Redesigning a minibinder for a bacterial glycosyltransferase

The target is a bacterial protein of glycosyltransferase family 1, possibly a single domain of it.

Target sequence: MRILQLIYETPESPFGFGGAGVRAYEIYRRLKKRHDITFLALKYRDVRDGQHDGLQHTFVGIESKSLSWSVLCYTVKAAKFVRRHGDAFDIIIENFLPATPFFSRFLTKTPVVLQVQGIMERHSLKKFSLFYSFPLFLVEQFYPLLYRKFIFVSPVTKEKVLAKVKGAVALCPVIPNGINDELLDVPAEDDNYILFLSRIDIYTKGLDLLVRAFEKLNEEFADIDLVLAGYEFDPFDALVSKLSPAVKRRVRYAGFVAGQEKVRLLSRAKFFVLPSRHESSPISILEAAACGKPVLVSDIPELQFVEENGFGLCFRSGSVDDLAEKMELLIEDPSQRQRMGGSGKNFAKNFSWDTIALQFEDALRSVVASPR

Starting minibinder, 69 residues: MSEEKYKRAENRMRLLYNLKLIKRLLANLPEHEERIRQFKEKVKKLVKKFGLPPELEEIYKEVMSDKRV

Modelled complex:
């Protein structure tokens, strides 16, 4: 098939490269063996159109340091590209972002599938100024109504979106994110630290809950450290400023980690913790599971699969006391940690990028074969 | 995209975000002197092992040549 992927993220972009970009590259570097893949990506300084490992890249937009301005121009020029050239493709994948409403379904006869990785709902109104947030909130509410064919990354996101889309939905498979299979082969160790691995976003990731729960732990666990890793969205110093000096020495920040450093932190942790108030489909949970690590998460719907599949525990979202209790349960029971680690590895085997790419390919074949 | 190009993108992000962190901490001396030393050492090891991307040369020079730490 000739596949057009609308994606603004690329590995070398000055604006960053996140989970949506990682997913696209992991899937399409596998599919390029059987399909012609074209990325329609956001233009930035000194980038040129061309092929890289059988993946054609076409960059559109303007060369700007402003992300908002670049994304706006990208959206307009990518929509023009789809109108002019979209019929040359067998299928178009549009990643749903409120900031990039391409309306691509109406611009071409080619089948368009809307890929939805997550939705912010009212959280965008809390995190950003109302001037930027309100138009994006409206797009998030109404734009999916324009589509009948979807790919969802999580079951919870599917349920939320389909509750709004009351019309005839032709296709709506759930195709989750994957993990690197190499993680399954890394020997697990059990060192004296608890690991958090995500951006340092105090409210959204529940880091305020975590450090308060860690401070409440029994003195007999004083040799256990808390390690935080990820890029500093909020200042780490603000997080730990009110901790006692003794506890503050036990909370370590590793900075941004990736590659072998990330693998070493995951594989050696006592357990992994992600106490988020809001999540869509966090890859780090699957990575921790693949490394054979127990996972402690909040009981929000997006994360309940951890406990349901036997590789971790849920705590009541927002509860410092319940989080501390669950942390102590995991600290005190090495046999439970080992059982959860084994269950996590077995669960993670189903999420190799090879398996996910085949599911994605089958979904695309179904979209093309569908009446319309 | 090749696996090697993907790994280069990961290492670029490690350098960029840790350099930005050092820059923020330098603005608040002396409170962060030990952390700045820690992350400067991490950046040095990364550059030795993987090289310094040209687009990061300016921020690297700015941050790593600051003699206050």
């Amino acid at each position: 098939m000739r596949i057009l992927q609308l994606i603004y993220e690329t590995p070398e972009s000055p604006f960053g490269f996140g989970g949506a970009g990682v997913r696209a590259y992991e899937i399409y570097r596998r599919l390029k063996k059987r399909h012609d893949i074209t990325f329609l990506a956001l233009k930035y300084r000194d980038v040129r159109d061309g092929q890289h490992d059988g993946l054609q890249h076409t960059f559109v937009g303007i060369e700007s340091k402003s992300l908002s301005w670049s994304v706006l121009c990208y959206t307009v020029k990518a929509a023009k590209f789809v109108r002019r050239h979209g019929d040359a493709f067998d299928i178009i994948i549009e990643n749903f972002l409120p900031a990039t409403p391409f309306f691509s379904r109406f611009l071409t006869k080619t089948p368009v599938v809307l890929q939805v990785q997550g939705i912010m709902e009212r959280h965008s109104l809390k995190k950003f100024s109302l001037f930027y947030s309100f138009p994006l909130f409206l797009v998030e509410q109404f734009y999916p109504l324009l589509y009948r064919k979807f790919i969802f990354v999580s079951p919870v996101t599917k349920e939320k979106v389909l509750a709004k889309v009351k019309g005839a939905v032709a296709l709506c498979p759930v195709i989750p994110n994957g993990i690197n299979d190499e993680l399954l082969d890394v020997p697990a160790e059990d060192d004296n630290y608890i690991l958090f691995l995500s951006r340092i976003d105090i409210y959204t990731k529940g880091l305020d809950l975590l450090v308060r729960a860690f401070e409440k732990l029994n003195e007999e666990f004083a040799d256990i450290d808390l390690v935080l890793a990820g890029y500093e969205f909020d200042p780490f110093d603000a997080l730990v400023s009110k901790l006692s000096p003794a506890v503050k020495r036990r909370v370590r920040y590793a900075g941004f980690v990736a590659g072998q450093e990330k693998v070493r932190l995951l594989s050696r942790a006592k357990f992994f913790v992600l106490p988020s108030r809001h999540e869509s489909s966090p890859i780090s949970i699957l990575e921790a599971a693949a490394c054979g690590k127990p996972v402690l998460v909040s009981d929000i719907p997006e994360l309940q699969f951890v406990e349901e599949n036997g590789f971790g525990l849920c705590f009541r979202s927002g509860s410092v006391d319940d989080l501390a209790e669950k942390m102590e349960l995991l600290i005190e029971d090495p046999s439970q940690r080992q059982r959860m680690g084994g269950s996590g590895k077995n669960f993670a085997k189903n999420f190799s990028w090879d398996t996910i790419a085949l599911q994605f390919e089958d979904a695309l074949r179904s979209v093309v074969a569908s009446p319309r | 995209m090749s696996e090697e190009k993907y790994k280069r993108a990961e290492n670029r992000m490690r350098l960029l975000y840790n350099l930005k962190l050092i820059k923020r901490l330098l603005a608040n001396l002396p409170e962060h002197e030990e952390r700045i030393r820690q992350f400067k050492e991490k950046v040095k090891k990364l550059v030795k092992k993987f090289g310094l991307p040209p687009e990061l040369e300016e921020i690297y020079k700015e941050v790593m040549s600051d003699k206050r730490v």

The site centers on the target's strand and loop from Y253 to G259, flanked by the acidic E232, D237 and E261, and extends to a patch around P11, E12 and D53. The binder faces it with two helices. Nothing here is measured: structures and outcomes alike are computed predictions.

Each candidate is made from the running best, initially the starting design. Changes always name binder residues.

1. Problem: R24L+K42S replaces two basic residues. On the first helix, R24 forms salt bridges with target E232 and D237. On the second, K42 pairs with target E261 and hydrogen-bonds to the backbone of A254 and F256. Is it fair to say that this candidate outperforms the running best? Solution: No, it is predicted to underperform badly, with no reliable placement on the target. Removing two positive charges beside acidic residues is a likely cause, though their separate effects are unknown.

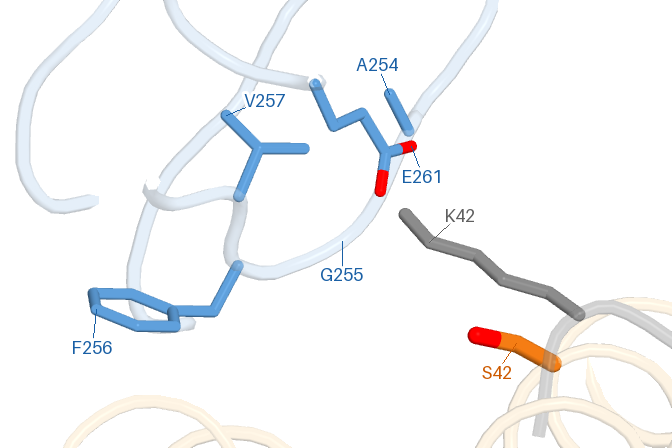
K42S near target A254, F256 and E261, with the old side chain gray, the new one orange and target residues blue. Dashes in these pictures mark polar contacts in a single prediction; a bond that most other predictions lack is treated as absent in the text.

2. Problem: In R14M+F39L, the original R14 lies against target F256 and A258 and forms a salt bridge with E261, while F39 covers target Y253, A254 and G255. How should this candidate rank against the running best? Solution: Far below it in predicted binding. No convincing complex emerges. Methionine offers target E261 no polar partner, and leucine may cover the strand less well than an aromatic ring.

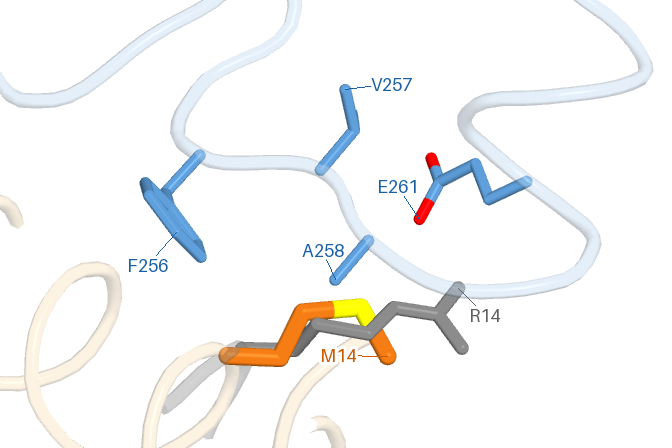
R14M beside target F256, V257, A258 and E261.

3. Problem: L16F+F50Y alters one residue on each helix, neither in steady contact with the target. Is this a better binder, a worse one or an equivalent? Solution: A better binder, by prediction, and it becomes the running best. Neither new side chain makes a steady contact at this stage, so the contacts do not explain the gain.

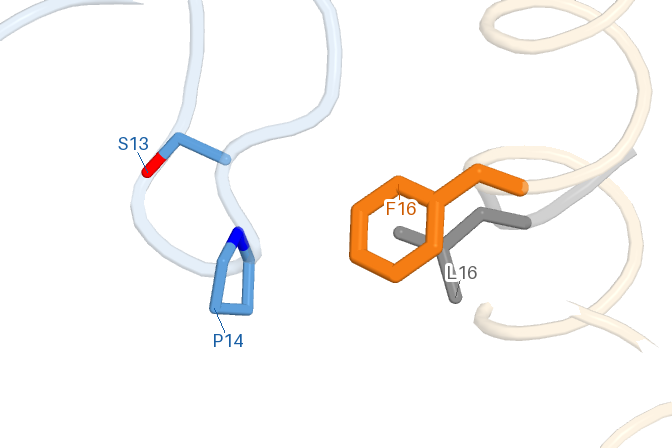
L16F with target S13 and P14.

4. Problem: R12Q+Y17R replaces R12, which touches target E12, and Y17, which rests against target Y231 and F256. Would ordering it give you a better binder than you have now? Solution: No, the prediction is a much worse binder, without a dependable bound position. Arginine may be a poor substitute for a ring between two aromatic residues, although R12Q could contribute too.

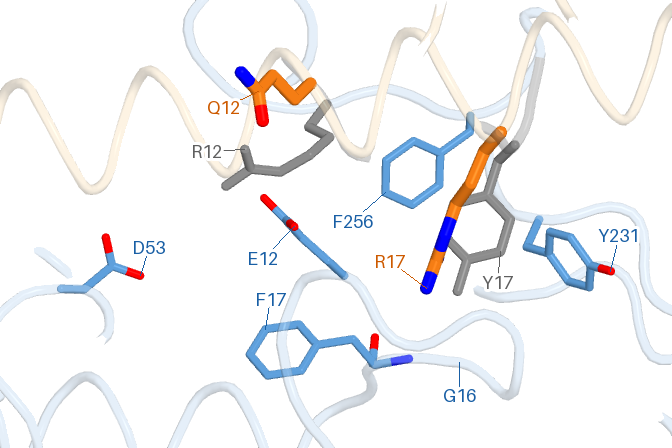
R12Q+Y17R with target E12, D53, Y231 and F256.

5. Problem: Consider A9N+R14Y+N18W. Binder A9 currently has no steady contact, R14 meets target F256, A258 and E261, and N18 hydrogen-bonds to the backbone of target F256. Do these changes cost us anything? Solution: Yes, much of the predicted binding is lost, and the binder cannot be placed with confidence. Two bulky rings probably crowd the target loop while giving up polar contacts.

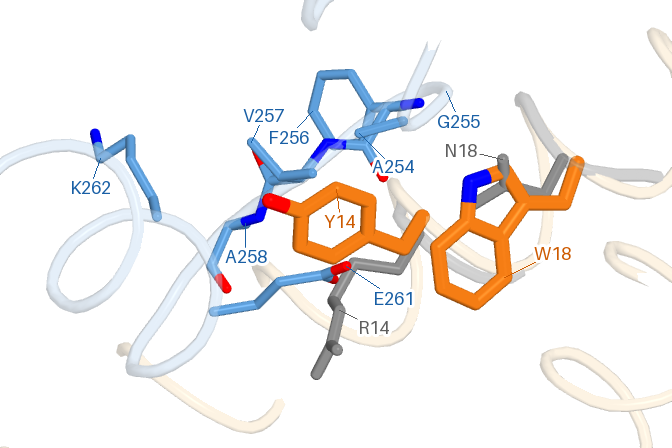
R14Y+N18W laid onto the earlier design's pose, near target F256, A258 and E261.

6. Problem: M1R+F16L replaces M1, which only grazes target R29, K32 and D53, and returns F16, which lacks a steady contact, to leucine. Would it outcompete the running best? Solution: No, it is predicted to lose. Neither new residue holds a contact, and the decline comes despite new links from binder S2 to target K32 and binder R35 to target D237. Together with candidate 3, this suggests that F16 helps indirectly, but neither candidate isolates it.

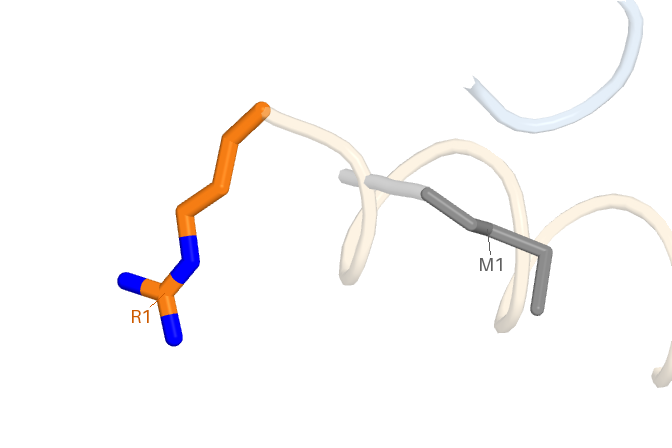
M1R, with the old binder laid onto the new pose and no target residue close enough to draw.

7. Problem: In K5L+R14Q+K42F, the original K5 brushes target D53. Binder R14 and K42 both form salt bridges with target E261, the first also lying against F256 and A258, the second bonding to the backbone of A254 and F256. Can we say that this candidate outperforms the running best? Solution: Yes, it is predicted to, and all three changes carry forward. L5 rests against target E12 and D53. Q14 lies along target F256 to A258, hydrogen-bonding to the A258 backbone and to E261, while F42 meets target V257 and E261. Elsewhere, binder S2, R35 and Q38 gain contacts with target D53, D237 and Y253 respectively, and binder R24 leaves target P235. Close packing and neutral hydrogen bonds plausibly outweigh the lost salt bridges.

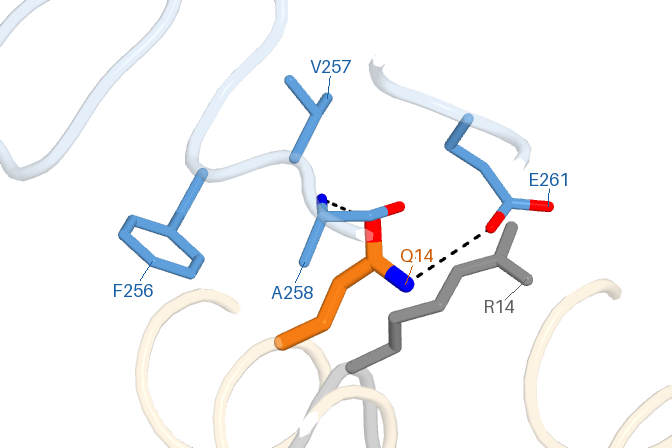
R14Q beside target F256, V257, A258 and E261.

8. Problem: L5F+L21V enlarges L5, which touches target E12 and D53, and shortens L21, which touches target Y253. Where should it rank against the running best? Solution: About level in predicted binding, so it is not adopted. F5 reaches target P11, E12, Y25 and H52, and V21 still meets target Y253. However, binder Q38 loses its bond to the target Y253 backbone, and binder F42 leaves target V257. The gains and losses may cancel.

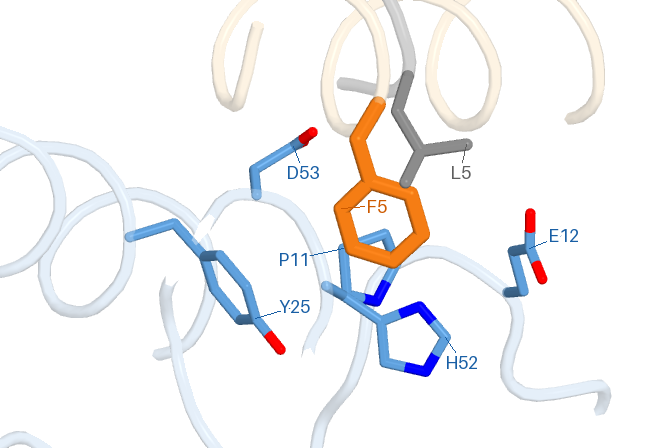
L5F among target P11, E12, Y25, H52 and D53.

9. Problem: N18W+R24S+L25R replaces N18, bonded to the target F256 backbone, R24, paired with target E232 and D237, and L25, which just reaches D237. Is it better, worse or equivalent? Solution: Far worse by prediction, with no trustworthy bound arrangement. Losing a backbone hydrogen bond and two salt bridges could explain this, echoing candidates 1 and 5.

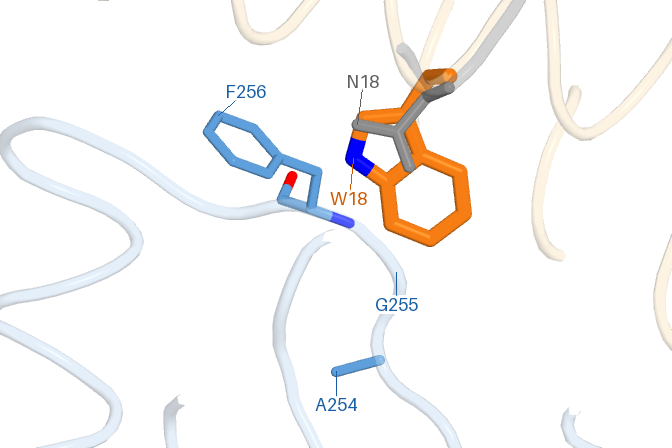
N18W laid onto the earlier design's pose, beside target A254, G255 and F256.

10. Problem: R24M+L46D exchanges R24, the partner of target E232 and D237, and L46, which leans on target E261. Would ordering this candidate get you a better binder? Solution: No, it is expected to bind far worse. The modelled binder sits differently, with M24 against target F103 and F106 and D46 lacking a steady contact. Methionine cannot form the salt bridges, and aspartate would probably repel target E261 in the earlier position.

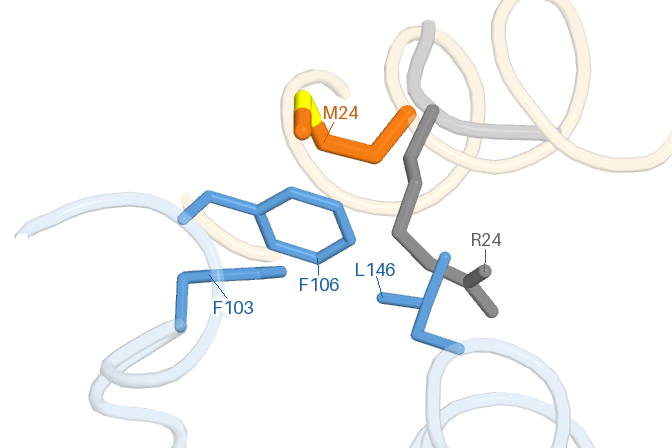
R24M near target F103, F106 and L146, with the old binder laid onto the new pose.

11. Problem: Y6N+M13Y replaces Y6, which sits against target F17 and V22, and M13, which contacts target F256. Is there any cost in binding? Solution: Yes, predicted binding falls. N6 now hydrogen-bonds to target Y25 and touches R29, while Y13 touches target P11 and bonds to D53. Binder R12 gains salt bridges with target E12 and D53, and binder A9 moves from target P11 to D53. The new polar contacts apparently do not repay the lost hydrophobic packing.

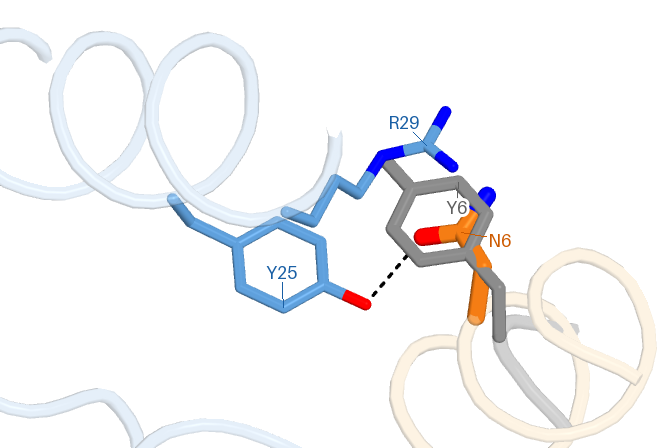
Y6N near target Y25 and R29, with the old binder laid onto the new pose.

12. Problem: L5K+N18I restores lysine where L5 meets target E12 and D53, and replaces N18, which touches target F256 and bonds to its backbone. Would this candidate beat the running best to the target? Solution: No, it is predicted to lose heavily, and its placement is uncertain. Isoleucine's side chain cannot hydrogen-bond, a shortcoming that may matter here, though reversing K5L may also hurt.

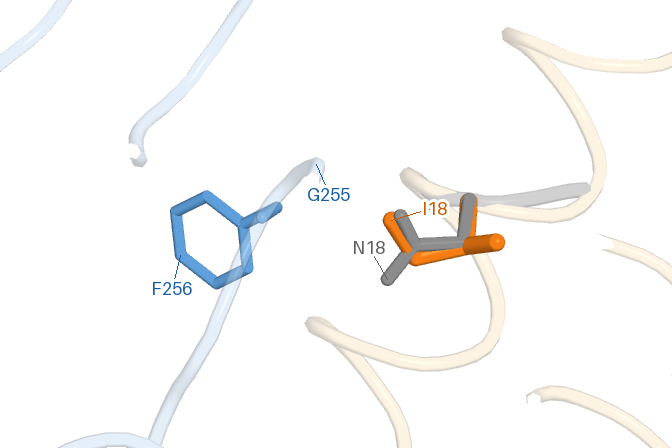
N18I laid onto the earlier design's pose, beside target G255 and F256.

13. Problem: M13K+R24I replaces M13, against target F256, and R24, between target E232 and D237. Is it fair to expect this candidate to outperform the running best? Solution: No, its computed performance is far poorer, with no reliable complex. The likely trouble is a double mismatch, with a charge in a hydrophobic contact and a hydrocarbon facing two acids.

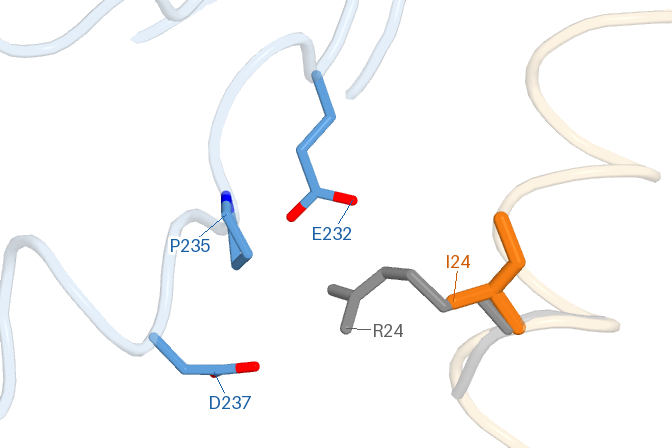
R24I laid onto the earlier design's pose, near target E232, P235 and D237.

The overall best is candidate 7, which carries K5L+R14Q+L16F+K42F+F50Y. It is predicted to bind far better than the start, through a confidently modelled interface.

Final sequence: MSEELYKRAENRMQLFYNLKLIKRLLANLPEHEERIRQFKEFVKKLVKKYGLPPELEEIYKEVMSDKRV

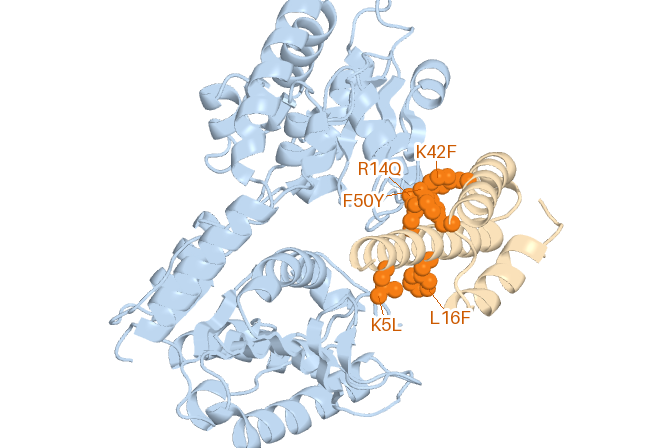
The final complex, with the target pale blue, the binder pale orange and side chains that differ from the start as orange spheres.

The predictions favor a binder that covers target Y253 to A258 with hydrophobic side chains and bonds to its backbone with amides. Binder M13 and Y17 meet target F256, binder L21 and F39 cover Y253, and binder F42 meets V257, while binder Q14, N18 and Q38 supply the backbone bonds. Target E232 and D237 appear to want arginine at binder position 24, supported by R35. Target E261 accepts mixed company, contacting binder Q14, F42, L46, K49 and Y50 in the final model. Near the binder's N-terminus, the predictions favor leucine or phenylalanine at position 5 and tyrosine at 6.

Because every candidate combines changes, each preference is an inference. With that caution, the predictions argue against removing binder R24, replacing N18 with a bulky or nonpolar residue, putting charges at positions 13 or 17, and placing an acid at position 46, opposite target E261.